# Mutating a minibinder against a bacterial PIN domain-containing protein

Target, a bacterial PIN domain-containing protein: MSALLLDTHVWLWYAEGVARRLKPSVVNQIEDALLTNRLHVSAVSVWEIGLLVAKNRITLSAPVKDWVQHAATIPGLRLSPLDWQSALESTVLPGMPHADPADRLLVATARISGYTLVTRDQKILDYGKAGHINVLAA

Starting binder: QRLLTKKEMLRRYLRLARKAARGGLSGEEEAEKEEMERIKAEARASGAYSEADLEYFRQLKAWYERAKAQ

The two are predicted to dock like this:
Amino acid sequence: MSALLLDTHVWLWYAEGVARRLKPSVVNQIEDALLTNRLHVSAVSVWEIGLLVAKNRITLSAPVKDWVQHAATIPGLRLSPLDWQSALESTVLPGMPHADPADRLLVATARISGYTLVTRDQKILDYGKAGHINVLAA
Amino acid sequence: QRLLTKKEMLRRYLRLARKAARGGLSGEEEAEKEEMERIKAEARASGAYSEADLEYFRQLKAWYERAKAQ
């Protein structure tokens, strides 16, 4: 069973309990990953959530620091730091010349680590169909 | 009361944690917490959950309790 990396919005939806936005089969796979220590989120997603809150683009169920401390520490989930290999890989992604920095960093993390990226972003799903990474359509 | 699978128990903890974070639990939800404890005790006694499963649920309970609006 491959490890899963959630993109930022999938993590938000799962953690906030709006799982109705996610396919039941995806929720089931996230649960399997939690029970087997194979679920990952990236520090890039923490950064994105912090920016979205600071810009009043989203409202969380708790203050952002408390929310992150709780959402990132569920047993079975690992918060992945951004390492230099993923940061560098994000600048040279084959077949992805024009993606925003957060998407590039998440894709690079998935490529370097062999994770399956769980996303609804069609450009990232198409990148997966091209064989560059493993993806799971949320 | 029948035993719950590990996944079913995880789902109950997650649902309760999300509700607790948003404004506390109803009396029905507090009763559900008590029922979950009874089910775990029976699963331990019957061997239906392994010690690793029970440790995971102890961690999950501690995690959930940190989510309470306090």
């Amino acid at each position: 069973m491959s490890a899963l990396l959630l993109d930022t919005h999938v993590w938000l939806w799962y953690a906030e309990g709006v799982a109705r936005r996610l396919k039941p089969s995806v929720v089931n796979q996230i649960e399997d990953a939690l029970l087997t220590n194979r679920l990952h989120v990236s520090a890039v997603s923490v950064w994105e959530i912090g920016l979205l809150v600071a810009k009043n683009r989203i409202t969380l169920s708790a203050p952002v620091k408390d929310w992150v401390q709780h959402a990132a520490t569920i047993p079975g989930l690992r918060l992945s730091p951004l390492d230099w290999q993923s940061a560098l890989e994000s600048t040279v992604l084959p077949g992805m010349p024009h993606a925003d920095p957060a998407d590039r960093l998440l894709v690079a993390t998935a490529r370097i680590s062999g994770y399956t990226l769980v996303t609804r972003d069609q450009k990232i799903l198409d990148y997966g169909k091209a064989g560059h990474i493993n993806v799971l359509a949320a | 009361q029948r035993l719950l699978t590990k996944k079913e128990m995880l789902r109950r903890y997650l649902r309760l944690a999300r509700k607790a974070a948003r404004g506390g639990l109803s009396g029905e939800e507090e009763a559900e917490k008590e029922e979950m404890e009874r089910i775990k005790a029976e699963a331990r006694a019957s061997g239906a959950y392994s010690e690793a499963d029970l440790e995971y649920f102890r961690q999950l309970k501690a995690w959930y309790e940190r989510a309470k609006a306090q």

Every structure and binding outcome here is a prediction from a modeled interface, not a measurement.

## 1. What does Arg11Asp do to the starting binder?

The mutant ranks worse, so the starting design remains the current lead. Arg11, in binder helix 1, forms a salt bridge with target Glu31, rests against it and hydrogen-bonds to target Asn28. Aspartate loses these interactions and puts a negative charge beside Glu31, which probably repels it. Binder Lys7 also stops packing against target Glu31 and Leu35.

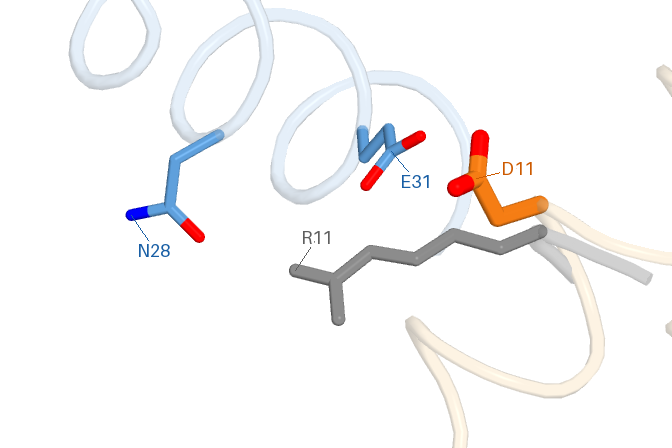
Arg11Asp near target Asn28 and Glu31, with the old side chain in gray, the new one in orange and target residues in blue. Throughout, dashed lines are the polar contacts of just the one model drawn; the text goes by what most predictions agree on, which may be fewer bonds.

## 2. How does Leu60Lys fare in binder helix 3?

It is predicted to be severely damaging and is dropped. Leu60 lies against target Pro75, a pairing of two nonpolar side chains. The mutant cannot be placed reliably on the target, so its contacts are unknown, but burying a charge beside the proline ring would plausibly be costly.

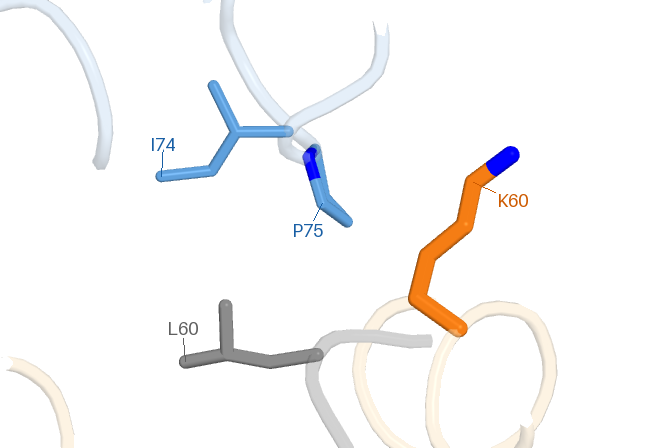
Leu60Lys, laid onto the earlier design's pose, with target Ile74 and Pro75.

## 3. What follows from Trp63Ser in binder helix 3?

This mutation is expected to hurt, and the current lead stands. Trp63 covers target His70, Ile74 and Pro75 and hydrogen-bonds to His70, including its backbone. Serine only grazes His70 and Pro75. Although its hydroxyl can form hydrogen bonds, it seems too small to stand in for a ring on this patch.

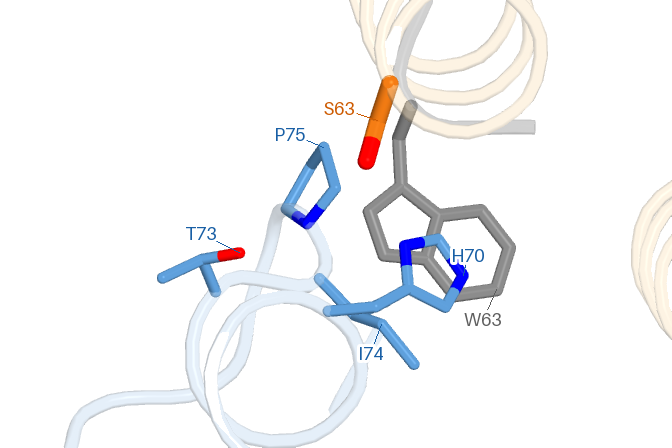
Trp63Ser with target His70, Thr73, Ile74 and Pro75.

## 4. What follows from Trp63His at the same position?

Trp63His is predicted to boost binding and is carried into the current lead. Histidine keeps hydrogen bonds to the side chain and backbone of target His70, still packs against His70, Ile74 and Pro75, and adds target Thr73. Elsewhere, binder Arg22 gains contact with target Ser61, while binder Ala67 loses target His70. A compact, polar ring appears to suit this partly polar surface better than the bulkier indole.

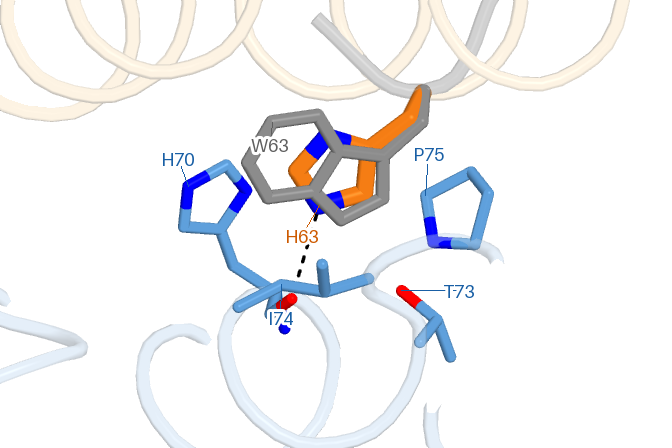
Trp63His with target His70, Thr73, Ile74 and Pro75.

## 5. How does Ala21Leu compare with the current lead?

It ranks better and becomes the current lead. Ala21, in binder helix 1, hardly reaches target His70. Leucine extends to target Ala62, Asp66, Trp67 and His70, and binder Gln70 also comes to rest against Asp66. The likely benefit is that a branched, nonpolar side chain covers surface that alanine leaves open.

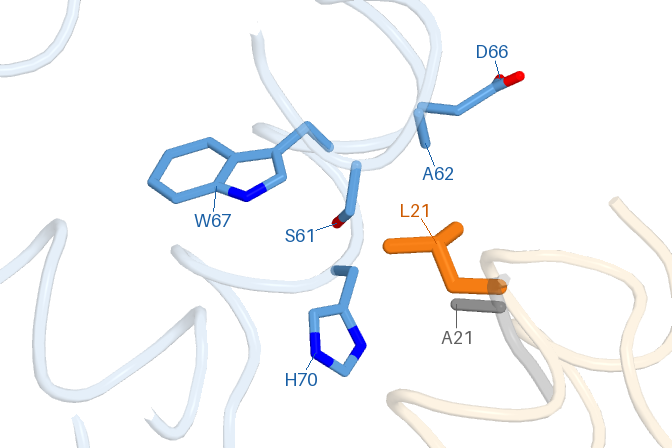
Ala21Leu among target Ser61, Ala62, Asp66, Trp67 and His70.

## 6. What is the effect of Ala17Gln in binder helix 1?

Binding is predicted to diminish sharply, so Ala17 stays. Alanine only brushes target His70, whereas glutamine packs against it. That added contact does not explain the loss. One possibility is that a longer polar side chain crowds His70, which binder Leu21 and His63 already engage.

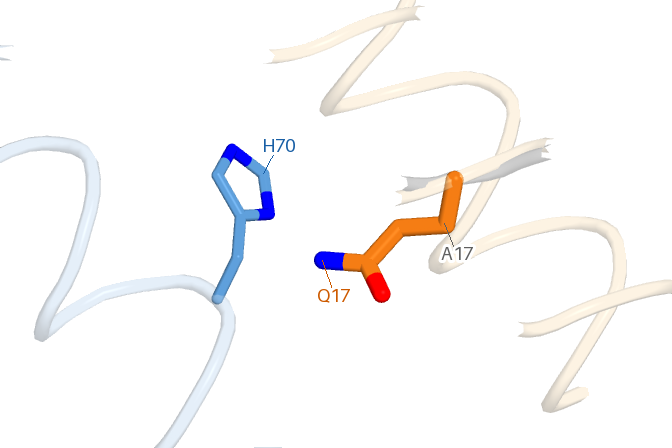
Ala17Gln beside target His70.

## 7. Where does Lys7Arg rank?

It ranks about level with the current lead and is not adopted. Lys7, in binder helix 1, forms a salt bridge with target Asp32, hydrogen-bonds to Asn28 and lies along Glu31 and Leu35. Arginine keeps the bridge and the packing, bonds to the Asn28 backbone and adds a bridge to Glu31. Either long, positive side chain seems to satisfy this acidic patch.

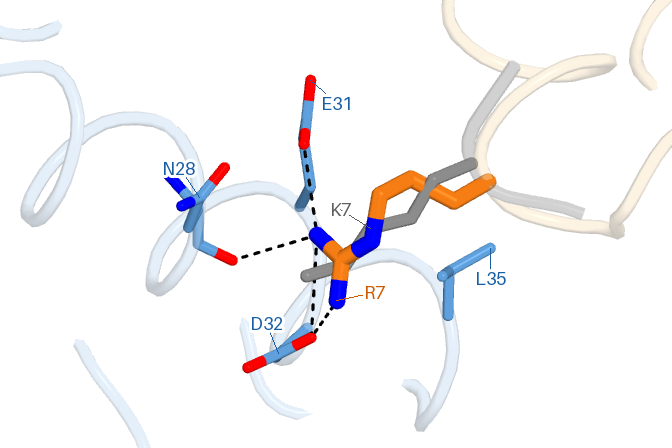
Lys7Arg with target Asn28, Glu31, Asp32 and Leu35.

## 8. What happens with Glu30Ala + Met36Glu + Arg44Met?

The combination is predicted to be damaging and is set aside. All three positions sit in binder helix 2, and none holds a stable contact with the target before or after. The contacts therefore offer no explanation. A change in the binder's own stability or charge distribution is possible, but no single mutation can be blamed.

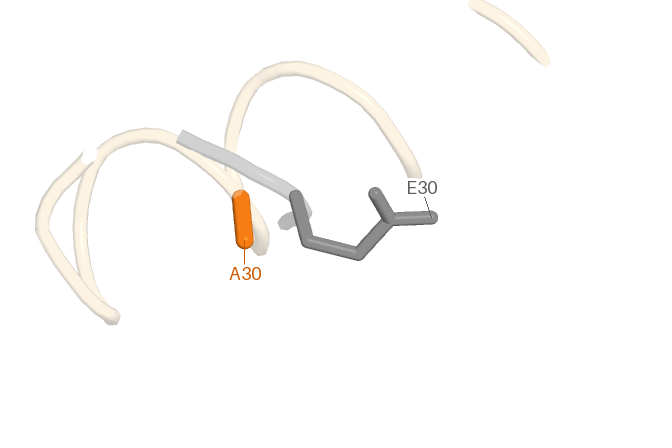
Glu30Ala, with no target residue close enough to draw.

## 9. How does Arg18Pro fare in binder helix 1?

It ranks far worse, and arginine is retained. Arg18 hydrogen-bonds to the backbone of target Tyr14 and Ala15 and lies over Glu16 and Gly17. Proline keeps only the contact with Glu16, and binder Leu21 loses target Asp66. Proline cannot donate these hydrogen bonds, and it may also distort the helix that carries much of the interface.

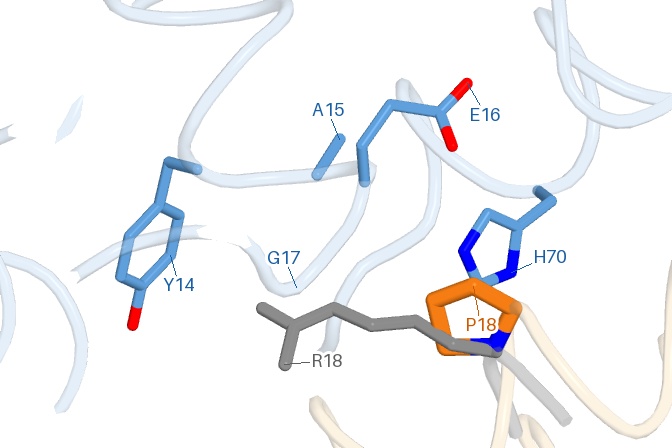
Arg18Pro with target Tyr14, Ala15, Glu16, Gly17 and His70.

## 10. What does Arg11Tyr do to the current lead?

Tyrosine is expected to hurt here and is not kept. Binder Arg11 packs against target Glu31 and pairs with its charge, while Tyr11 finds no lasting partner. Binder Arg18 also loses its hydrogen bonds to the backbone of target Tyr14 and Ala15. Together with Arg11Asp, this suggests that the site favors a positive charge, which bulk alone cannot replace.

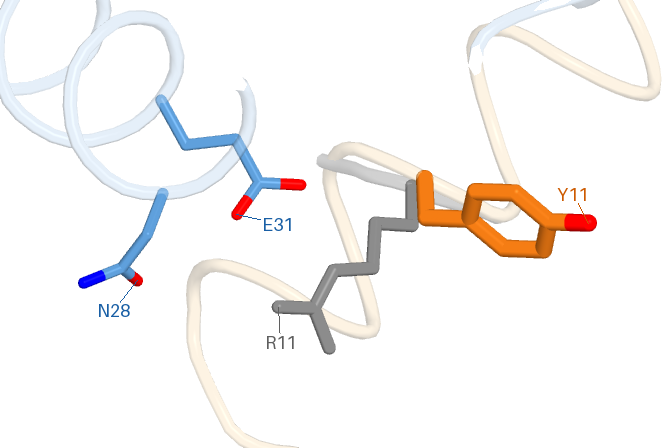
Arg11Tyr near target Asn28 and Glu31.

## 11. What is the effect of Leu21Tyr?

The mutation is predicted to diminish binding greatly, so leucine stays. Tyrosine still meets target Ala62 and His70 but gives up Asp66 and Trp67, and binder Gln70 loses Asp66 as well. A new hydrogen bond from binder Arg22 to target Ser61 does not compensate. Shape seems to matter at binder position 21: alanine falls short, while a long, flat ring fits less well than leucine.

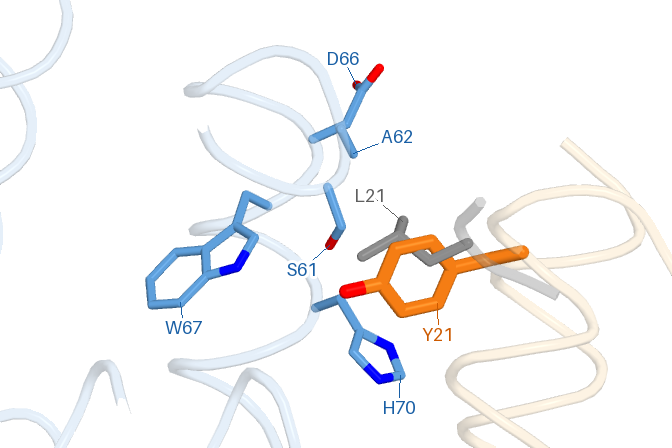
Leu21Tyr among target Ser61, Ala62, Asp66, Trp67 and His70.

## 12. What happens with Glu30Ala + Lys33Asp + Lys40Leu?

This set is predicted to be advantageous, and all three mutations enter the current lead. None of these binder helix 2 positions touches the target consistently in either design, so contacts do not account for the gain. Altered charge or packing within the binder might contribute. Glu30Ala also appears in mutant 8, which ranks worse, and no mutation in this set is tested alone, so the credit belongs to the group.

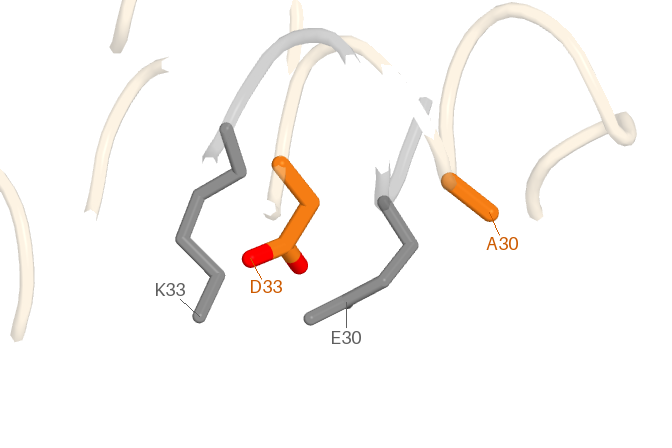
Glu30Ala and Lys33Asp, with no target residue near enough to draw.

## 13. How does Arg66Val fare in binder helix 3?

It is predicted to be tolerated, with no real gain, and the current lead is unchanged. Arg66 only skims target Thr73, and valine similarly skims target Gln69. Trading one marginal contact for another apparently matters little.

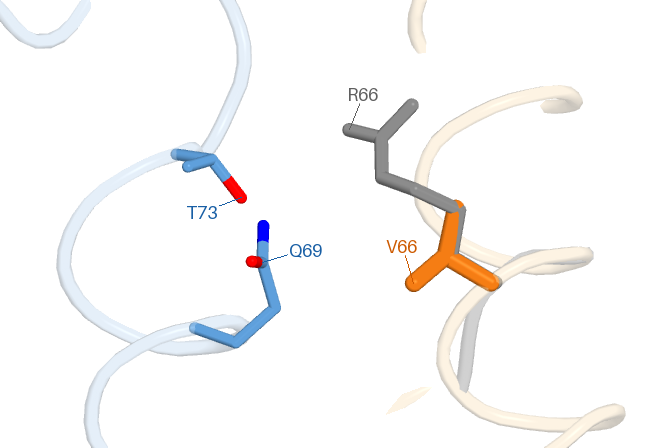
Arg66Val with target Gln69 and Thr73.

## 14. Where does Arg11Asn + Tyr56Leu + Arg66Leu rank?

The mutant ranks worse and is discarded. Binder Asn11 hydrogen-bonds to target Glu31 but lacks arginine's salt bridge, its packing and its bond to target Asn28. In binder helix 3, Tyr56 rests on target Leu35 and Pro75 and hydrogen-bonds to the Pro75 backbone, whereas leucine scarcely reaches either residue. Binder Leu66 gains packing against target Gln69. The losses at positions 11 and 56 probably outweigh that gain, though their shares cannot be separated.

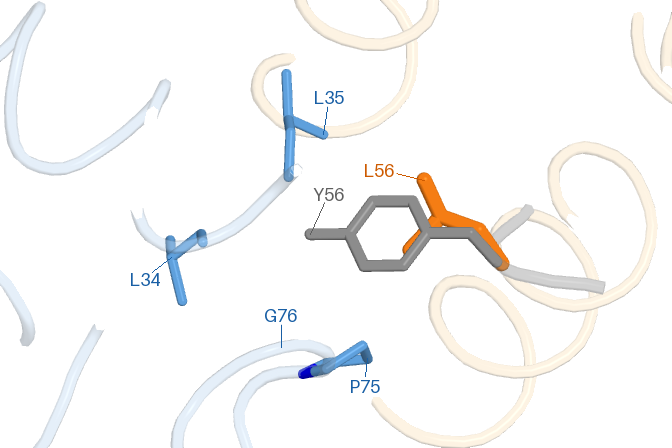
Tyr56Leu with target Leu34, Leu35, Pro75 and Gly76.

## 15. What does Lys7Arg do now that binder helix 2 has changed?

It again ranks about the same, and Lys7 remains. Arginine keeps the salt bridge to target Asp32, adds one to Glu31 and bonds to the Asn28 backbone. Contact with target Leu35 passes from this residue to binder Leu10, while binder Arg22 loses its salt bridge to target Glu16. These gains and losses may roughly cancel.

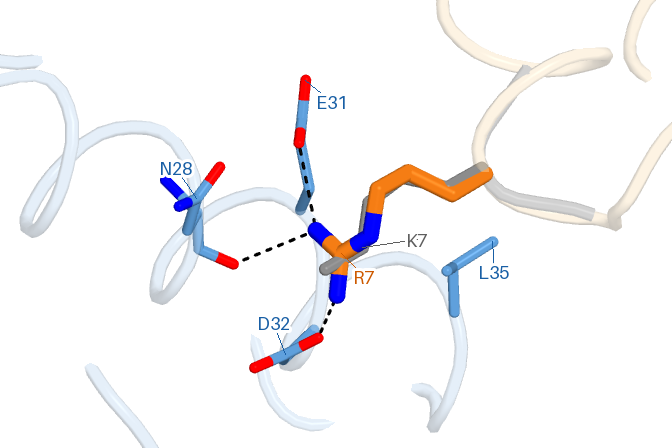
Lys7Arg beside target Asn28, Glu31, Asp32 and Leu35.

## 16. What follows from Ala17Lys + Gln59Ile + Leu60Phe?

Together they are expected to hurt badly, and none is kept. In the current lead, binder Ala17 sits at the edge of target His70, while binder Gln59 and Leu60 both press against target Pro75. The mutant has no dependable modeled placement, so its contacts cannot be read. Larger residues at positions 17 and 60 may crowd the interface, consistent with Ala17Gln and Leu60Lys, but the cause is not isolated.

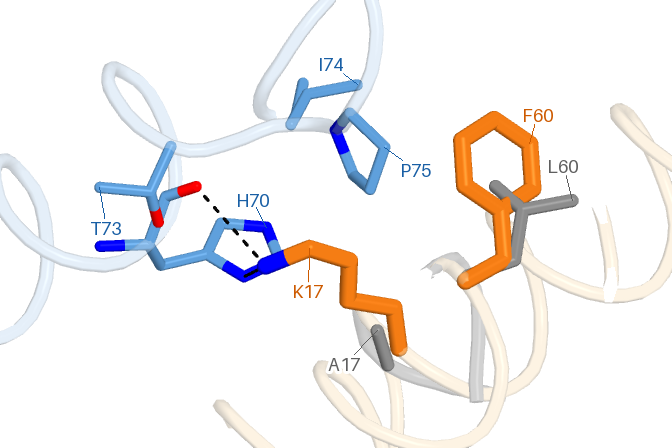
Ala17Lys and Leu60Phe with target His70, Thr73, Ile74 and Pro75.

## 17. What is the effect of Ala41Asp in binder helix 2?

The ranking hardly moves, and the current lead keeps alanine. Neither residue makes a persistent contact with the target, so the new charge probably lies too far from the interface to matter.

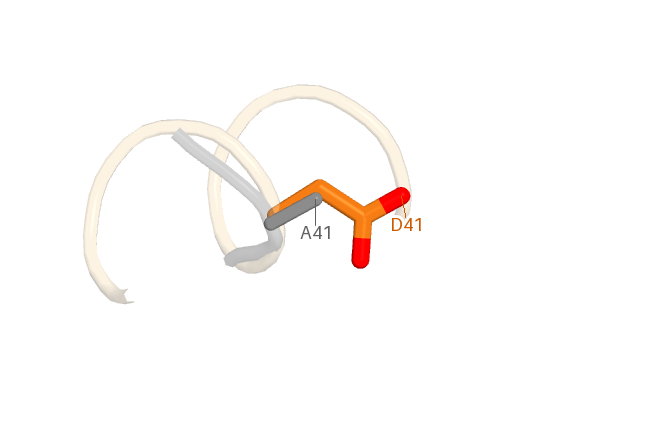
Ala41Asp, with no target residue within drawing range.

## 18. How does Arg66Asn compare with the current lead?

Asparagine is predicted to be tolerated but brings no advantage, so it is not adopted. A faint contact with target Thr73 gives way to a faint one with target Gln69. Binder Arg22 loses its salt bridge to target Glu16, as in mutant 15, suggesting that this bridge is dispensable.

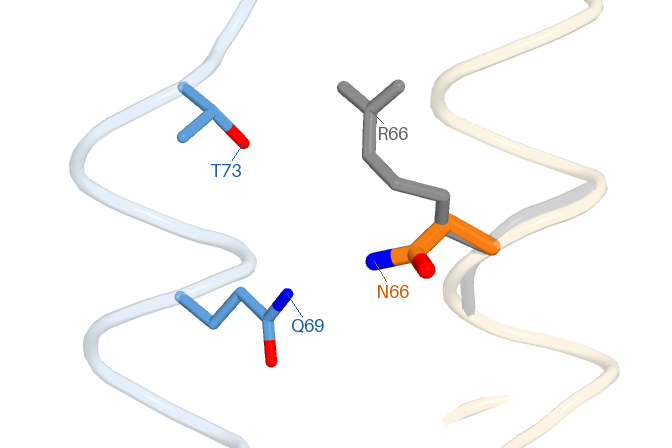
Arg66Asn with target Gln69 and Thr73.

## 19. Where does Arg66Ser rank?

It ranks on a par with the current lead, which stays in place. Serine gives up arginine's glancing contact with target Thr73 and forms no stable replacement. As with valine and asparagine, the result implies that binder position 66 contributes little.

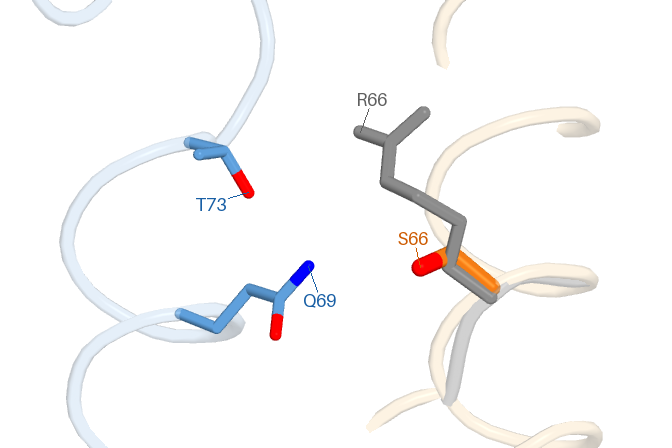
Arg66Ser with target Gln69 and Thr73.

## What the predictions favor for this target

The best design overall is mutant 12, which carries Ala21Leu + Glu30Ala + Lys33Asp + Lys40Leu + Trp63His. It ranks far better than the starting binder, and its interface is predicted with confidence.

Final binder: QRLLTKKEMLRRYLRLARKALRGGLSGEEAAEDEEMERILAEARASGAYSEADLEYFRQLKAHYERAKAQ

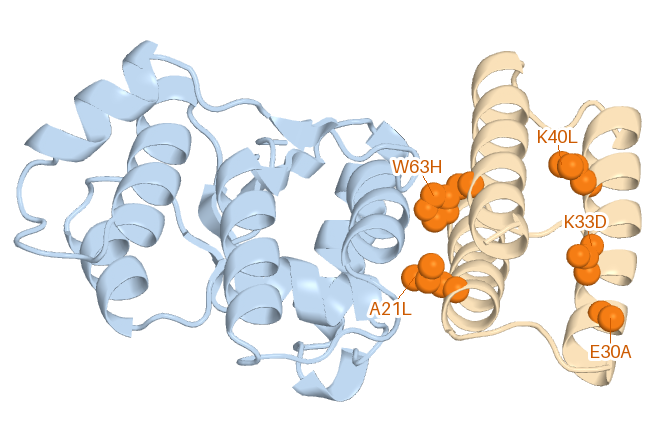
The whole final complex, with the target in pale blue, the binder in pale orange and side chains that differ from the start as orange spheres.

Binder helices 1 and 3 carry the modeled interface. Along helix 1, the predictions favor long, positive side chains: lysine or arginine at position 7 for target Asp32, Arg11 for target Glu31, and Arg18 for the backbone of target Tyr14 and Ala15. They also favor a medium-sized nonpolar residue, leucine, at position 21 against target Ala62, Asp66, Trp67 and His70. Binder Leu10 and Leu14 add packing, though neither is tested by mutation.

Along helix 3, a ring is favored at position 63, with histidine ahead of tryptophan, to bond to target His70 and cover Thr73, Ile74 and Pro75. Binder Tyr56, Gln59 and Leu60 gather around target Pro75 and appear worth keeping, although positions 56 and 59 are changed only in combinations. Binder positions 41 and 66 accept the single substitutions tried, while grouped changes in helix 2 can shift the ranking either way without steady target contact.

The predictions argue against removing the positive charge at binder position 11, enlarging Ala17, or placing proline at 18, tyrosine at 21, lysine at 60 or serine at 63.